# Substitutions in a minibinder against a Burkholderia acyl carrier protein

The binder covers a largely helical surface of an acyl carrier protein family member from an unclassified Burkholderia, where hydrophobic side chains lie beside several acidic ones. Nothing here is tested at the bench: all structures and effects on binding are computed.

Target sequence: MENGIAEKNAFVAKVIGILEHIMAHKELDIHIEPDTPLFDSRILDSVTFVEFITALEVELDVSVPDQKMSTQFFATPAHIGEHFGN

Starting binder, 93 residues: SEEEPIMDIELIDLRIRAYLGKDENGDEYVRAILEYKDEDDSLFIELEQLVSQPNEGDPRIVRIEGKSSPKKREKYLDIAKFFMKRILRRLAQ

Co-folded model of the target and the binder:
């Protein structure tokens, strides 16, 4: 039980790290939390979404099915952890 | 029912749809359509690629239309190609 929670928290932290890395390349130093609304804040848009999906699948060994490529599954880092984390 | 997409992804300013079709020889192809629209820009991109040739270079560009800069056009063309490659990979399984 606690191992599963710690693993999900570690996954969410890695998701946040990927997002902050993408934002840093665009010269935006922003703080991202597990409940940060990614599309409303413009952290994710059409371009950064593709960059993020690529990084998520390569770096975290995640497979994102086409049916889950929508704003609802990627609304916050916590949502991403819930839908794609172990 | 006749033209049901095999991919239909909608983000805030972007929609990607893809359809499976058959050409005059009976060969299957994917037709992918990207539509982008915000306050100042619009873009419509249509690509086609044969299912039997998923790794044979770039898809054929059927149309690129809309009011957008050349740099934005190139960026969204790359996005459309990204989704085309994903659906071709799915169909190859």
């Amino acid at each position: 039980m606690e191992n599963g929670i710690a693993e999900k928290n570690a996954f969410v932290a890695k998701v946040i790290g990927i997002l902050e890395h993408i934002m840093a390349h665009k010269e935006l130093d922003i703080h991202i939390e597990p409940d940060t609304p990614l599309f409303d804040s413009r952290i994710l848009d059409s371009v950064t979404f593709v960059e993020f999906i690529t990084a998520l699948e390569v770096e975290l060994d995640v497979s994102v099915p086409d049916q889950k490529m929508s704003t609802q599954f990627f609304a916050t880092p916590a949502h991403i952890g819930e839908h794609f984390g172990n | 029912s006749e033209e049901e997409p095999i991919m239909d992804i909608e983000l805030i300013d972007l929609r990607i749809r893809a359809y499976l079709g058959k050409d005059e020889n009976g060969d299957e192809y994917v037709r992918a359509i990207l539509e982008y629209k915000d306050e100042d820009d619009s873009l419509f991109i249509e690509l086609e690629q044969l299912v039997s040739q998923p790794n044979e270079g770039d898809p054929r560009i059927v149309r690129i239309e809309g009011k957008s800069s050349p740099k934005k056009r190139e960026k969204y063309l790359d996005i459309a190609k990204f989704f085309m490659k994903r659906i071709l990979r799915r169909l190859a399984q």

The binder's helix lies across target V47 and V50 and reaches target E57 and D66. Its first two strands and the loop between them meet target F39, S46, F49, M69 and S70. Each candidate is compared with the parent sequence, meaning the best design up to that point.

## 1. I79M

With the parent sequence as the baseline, I79M sharply lowers predicted affinity. Binder I79 sits in the helix against target V47 and V50, whereas the methionine candidate has no reliable bound arrangement. A compact, branched side chain may fit these valines better than a long, flexible one.

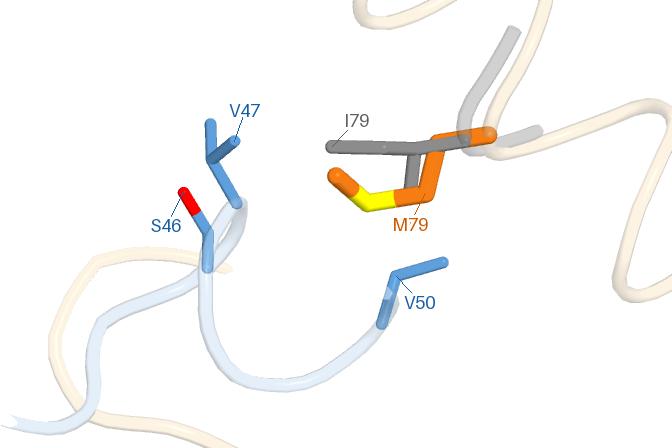
Binder substitution I79M near target S46, V47 and V50, with the old side chain gray, the new one orange and target residues blue. These views use one predicted model apiece and draw its polar contacts as dashes; the description keeps to bonds found in a majority of the models.

## 2. S68A

The S68A variant probably binds about as strongly as the parent sequence. This binder loop position makes no lasting target contact as serine or alanine, so the interface appears to have no use for its hydroxyl. Serine stays.

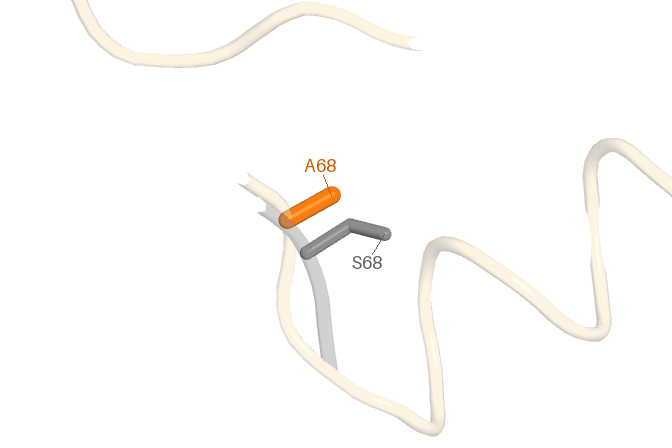
Binder substitution S68A, with no target residue near enough to draw.

## 3. I79L

Per the model, I79L probably lowers affinity by a large margin. Leucine matches isoleucine in size and hydrophobicity but branches one carbon farther out, and the complex can no longer be placed with confidence. The contact with target V47 and V50 therefore seems sensitive to shape.

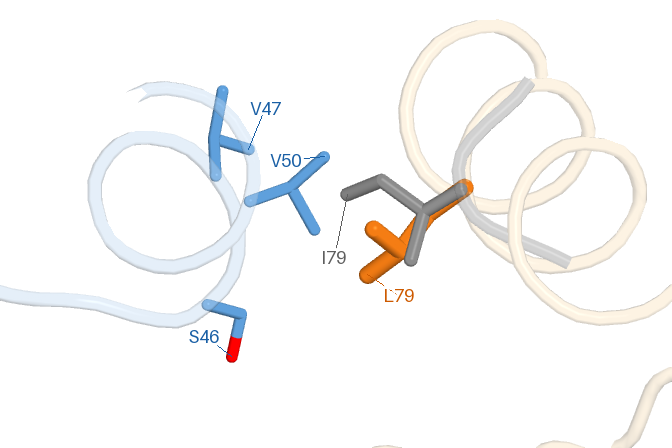
Binder substitution I79L near target S46, V47 and V50.

## 4. I9W

I9W is thought to leave the binder much less able to bind the target. Binder I9, on the first strand, rests against target M69. With tryptophan no dependable complex emerges, possibly because the broad indole ring does not fit the space.

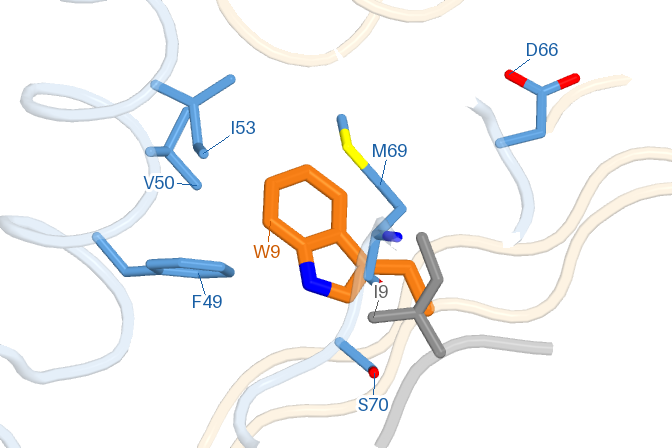
Binder substitution I9W amid target F49, V50, I53, D66, M69 and S70.

## 5. D13P

With D13P, predicted binding weakens greatly. Binder D13, in the loop between the first two strands, only grazes target S46, yet proline leaves the binding mode unresolved. So light a contact does not explain the loss. Proline may distort the loop by restricting its backbone and removing an amide hydrogen.

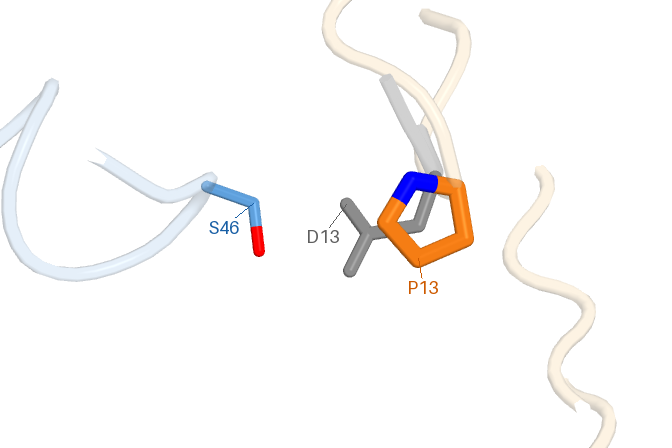
Binder substitution D13P beside target S46.

## 6. R86Q

Relative to the parent sequence, R86Q lowers computed affinity drastically. From the binder's helix, R86 forms salt bridges with target E57 and D66, hydrogen-bonds to the backbone of V64 and lies against M69. Glutamine, shorter and uncharged, yields no trustworthy complex, which suggests that this acidic patch needs arginine's reach and charge.

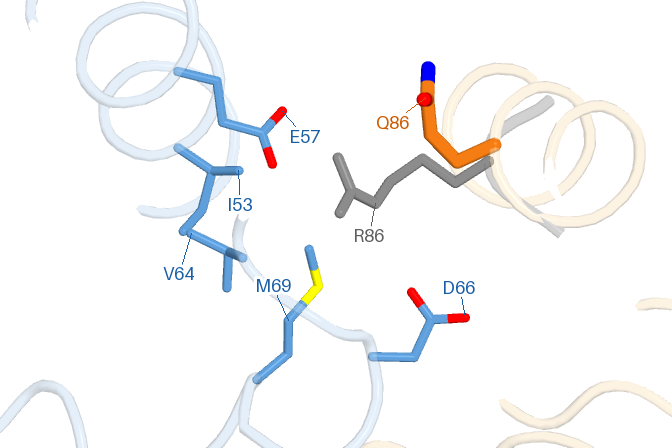
Binder substitution R86Q, laid onto the earlier design's pose, near target I53, E57, V64, D66 and M69.

## 7. L14Y

The L14Y variant probably binds about as strongly as before. Tyrosine rests on target S46 from the binder's second strand, as leucine does. Binder I12 gains contact with target D45 and binder F82 with target I53, while target D66 loses its contact with binder M7 and its salt bridge with binder R86. These shifts may offset each other, and leucine stays.

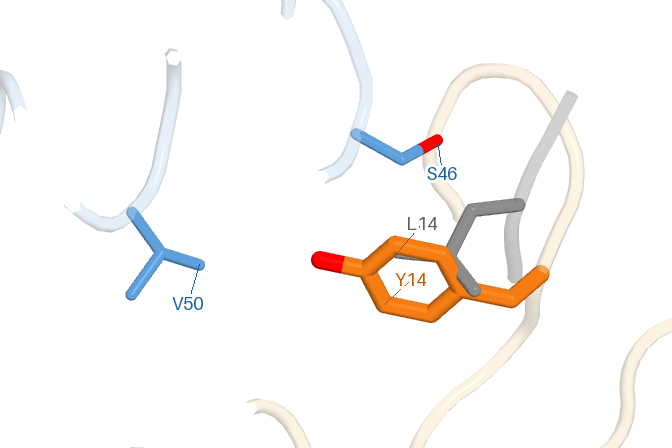
Binder substitution L14Y near target S46 and V50.

## 8. I9H

Per the model, I9H probably reduces affinity severely. Isoleucine's nonpolar contact with target M69 gives way to a complex of uncertain geometry. Histidine is smaller than tryptophan but also flat, and more polar, so the site may prefer an aliphatic side chain.

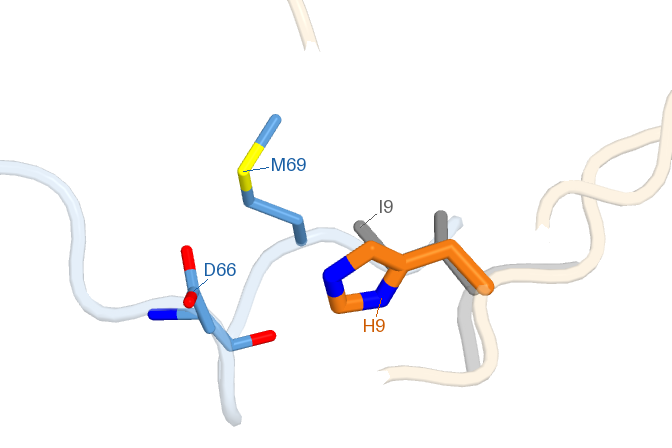
Binder substitution I9H near target D66 and M69.

## 9. I12P

I12P is thought to leave the binder better able to bind the target. Isoleucine in this binder loop touches target F39; proline keeps that contact and adds target T71. Proline rings often sit well against aromatic side chains, and this one may also hold the loop in a suitable shape. I12P enters the parent sequence.

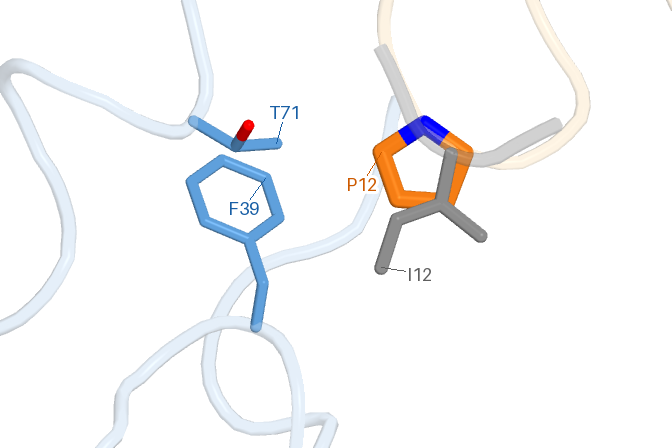
Binder substitution I12P beside target F39 and T71.

## 10. P12L

With P12L, modelled binding weakens. Leucine still meets target F39 but touches D45 in place of T71, and binder M7 loses contact with target D66. Both isoleucine and leucine trail proline, which points to the ring's shape or rigidity as more useful here than hydrophobic bulk.

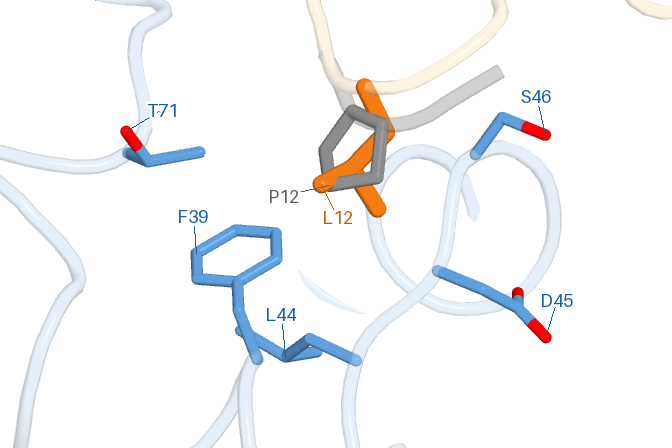
Binder substitution P12L among target F39, L44, D45, S46 and T71.

## 11. I9V

Against the parent sequence, I9V lowers predicted affinity. Valine keeps the contact with target M69 but is one carbon shorter and presumably fills the space less completely. Unlike the ring-bearing replacements, it preserves a defined complex, consistent with a preference for an aliphatic group of isoleucine's size.

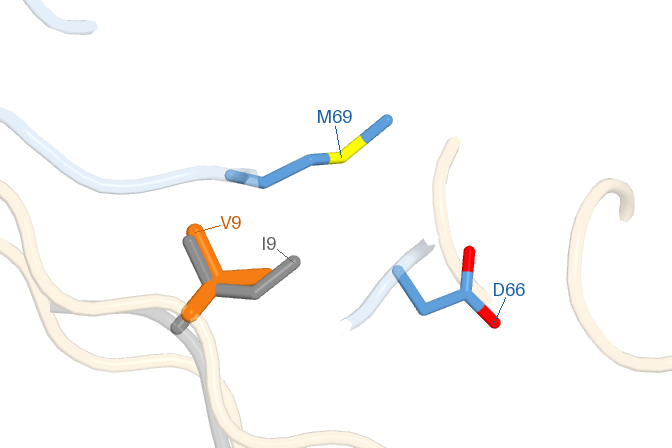
Binder substitution I9V near target D66 and M69.

## 12. R86P

The R86P variant probably binds far less strongly. No credible complex replaces the one in which arginine engages target E57, D66, V64 and M69. Proline may disrupt the binder's helix, but helix-compatible glutamine also fares badly, so losing arginine's interactions is the likely common cause.

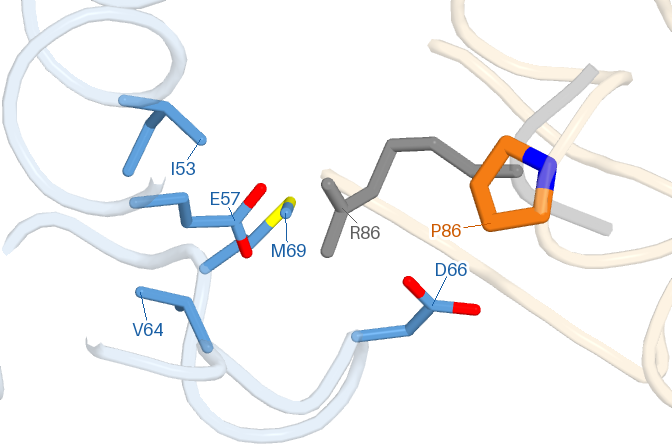
Binder substitution R86P, laid onto the earlier design's pose, near target I53, E57, V64, D66 and M69.

## 13. L14N

Per the model, L14N probably causes a steep drop in affinity. Asparagine hydrogen-bonds to target S46 where leucine makes a nonpolar contact. That serine also gains a hydrogen bond from binder D13 and contacts with binder L11 and I79, but it loses binder Y76, and binder P12 parts from target T71. Since tyrosine is tolerated, position 14 seems to need a sizeable, mostly nonpolar side chain more than a hydrogen bond.

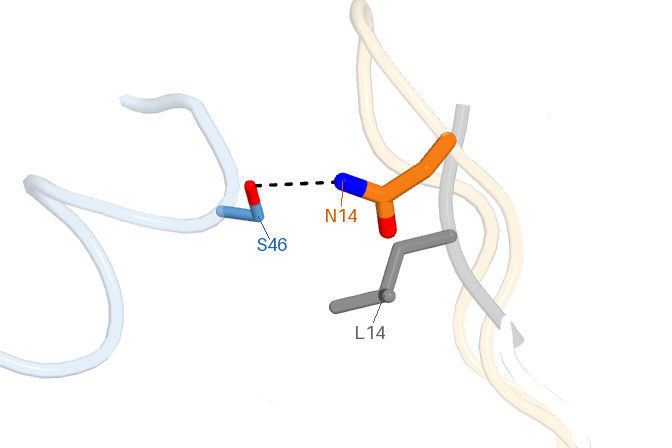
Binder substitution L14N beside target S46.

## 14. Y76R

Y76R is thought to make the binder better able to bind the target. Tyrosine in the binder's helix lies against target S46, whereas arginine only brushes S46 and V47. Binder L11 and I79 now reach S46, and binder D13 hydrogen-bonds to it, perhaps because removing the ring lets the serine settle closer. The same gains accompany L14N, however, so they are not a full explanation. Y76R joins I12P in the parent sequence.

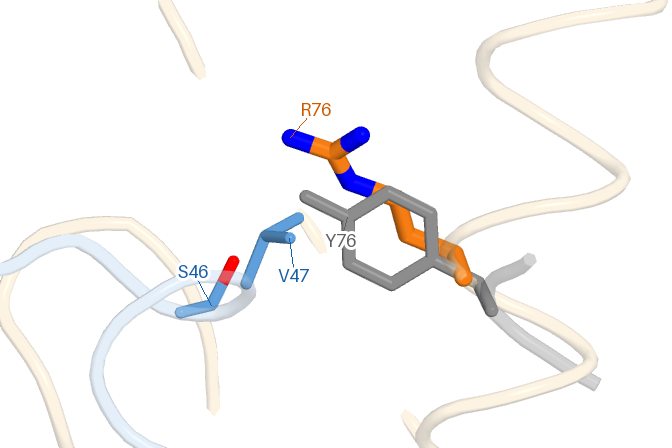
Binder substitution Y76R near target S46 and V47.

## 15. L11I

With L11I, computed binding weakens. Leucine on the binder's first strand contacts target F39, S46 and F49, while isoleucine keeps only the phenylalanines. Target S46 also exchanges its hydrogen bond with binder D13 for one with binder R76. Branching next to the backbone may fit this spot less well and disturb the arrangement around the serine.

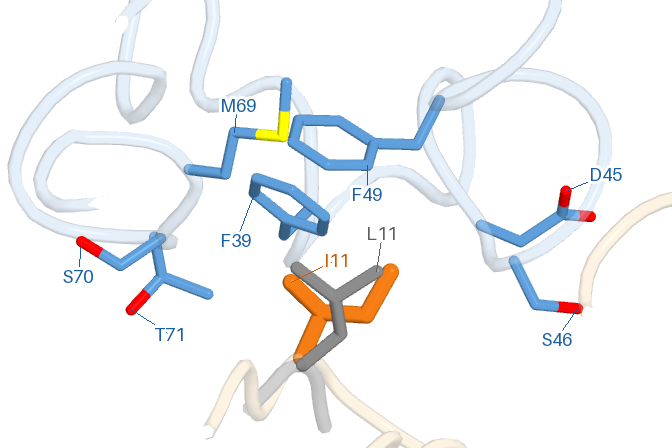
Binder substitution L11I among target F39, D45, S46, F49, M69, S70 and T71.

## 16. I79M

With the parent sequence now carrying I12P and Y76R, I79M again lowers predicted affinity, though less severely. The complex stays defined, and methionine touches target S46, V47 and V50 just as isoleucine does. The contacts thus leave the loss unexplained, although a poorer fit or greater flexibility is plausible.

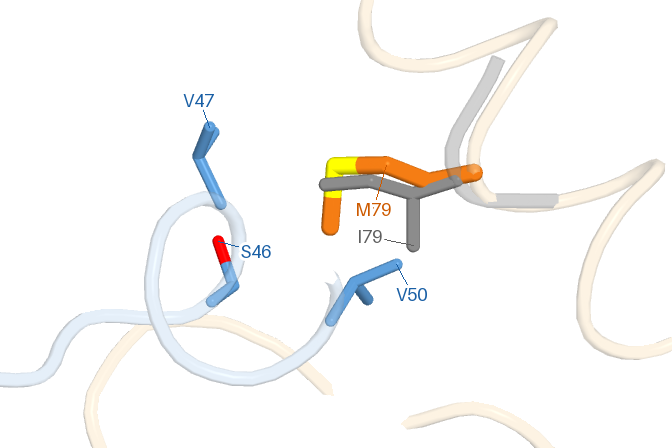
Binder substitution I79M in the updated parent sequence, near target S46, V47 and V50.

## 17. P59I

The P59I variant probably binds about as strongly as the parent sequence. Neither residue keeps any contact with the target from this binder loop, which may be why losing proline's rigidity matters little. Proline stays.

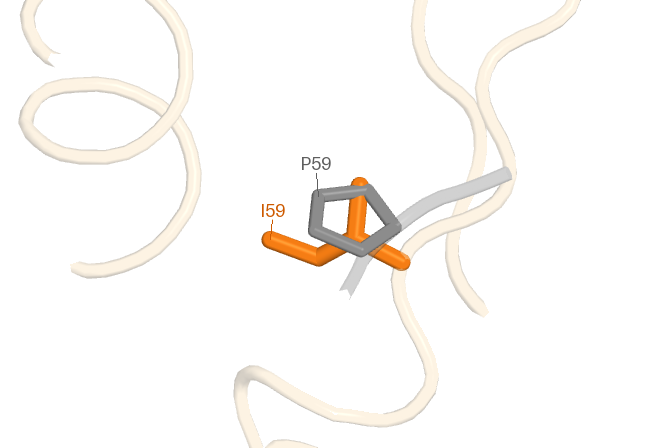
Binder substitution P59I, with no target residue within drawing range.

## 18. Y36F

Per the model, Y36F probably boosts affinity. Tyrosine on the binder's third strand has no persistent target contact, and phenylalanine just reaches target S46. Binder L11 loses its contact with that serine, and binder D13 comes near the like-charged target D45. These changes do not clearly account for the gain, though dropping the hydroxyl may ease packing at the edge of the interface. Y36F is carried forward.

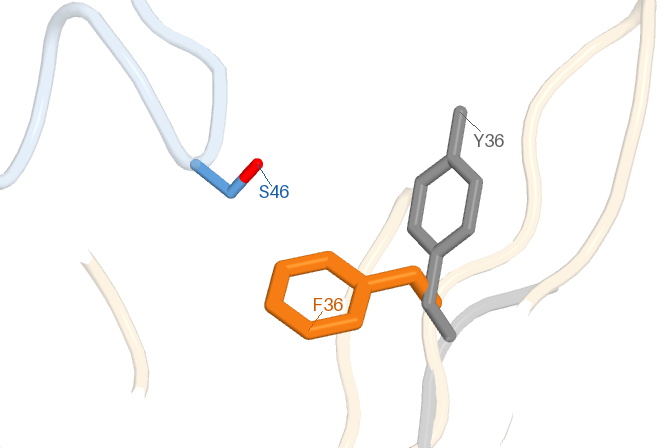
Binder substitution Y36F near target S46.

## 19. D13E

D13E is thought to leave the binder far less able to bind the target. Binder D13 now lies against target D45 and S46 and hydrogen-bonds to the serine, including its backbone. Glutamate loses these bonds and merely skims D45, while binder L11 gains contact with target S70. With charge unchanged, the extra methylene probably carries the carboxylate out of position. Aspartate stays.

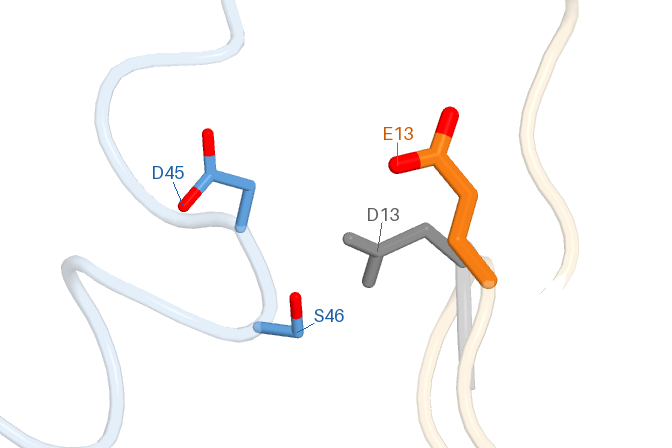
Binder substitution D13E beside target D45 and S46.

## What the predictions favor on this target

The best design combines I12P, Y76R and Y36F. It is predicted to bind far better than the starting binder, with a confidently modelled interface.

Final binder: SEEEPIMDIELPDLRIRAYLGKDENGDEYVRAILEFKDEDDSLFIELEQLVSQPNEGDPRIVRIEGKSSPKKREKRLDIAKFFMKRILRRLAQ

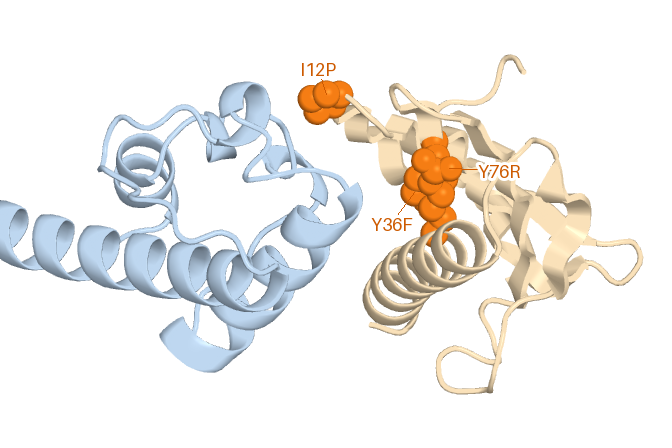
The final complex, with the target pale blue, the binder pale orange and side chains that differ from the start as orange spheres.

On the hydrophobic surface, the predictions favor closely fitted aliphatic side chains: binder I9 on target M69, binder L11 on target F39 and F49, and binder I79 on target S46, V47 and V50. Even conservative replacements lower predicted affinity at these positions, and rings at position 9 are especially costly. Proline is preferred at binder position 12, against target F39 and T71.

At target E57 and D66, the predictions favor a long, positively charged side chain, supplied by binder R86. Around target S46, they favor a short hydrogen-bond acceptor at binder position 13, even with target D45 close by, and leucine or tyrosine at position 14. Arginine at binder position 76 and phenylalanine at 36 are each preferred to tyrosine, although both touch the target only lightly.

Other contacts in the final model are not probed by substitution. Binder K75 meets target V47, binder F82 and F83 cover target V50, and binder M7 touches target D66. Salt bridges join binder R90 to target D66 and binder E39 to target R42.

The changes to avoid, by these predictions, are reshaping the side chains at binder positions 9, 11 and 79, removing the arginine at 86, placing proline or glutamate at 13, and placing a small polar residue such as asparagine at 14. The substitutions tried in the outlying loops, at 59 and 68, offer no predicted gain.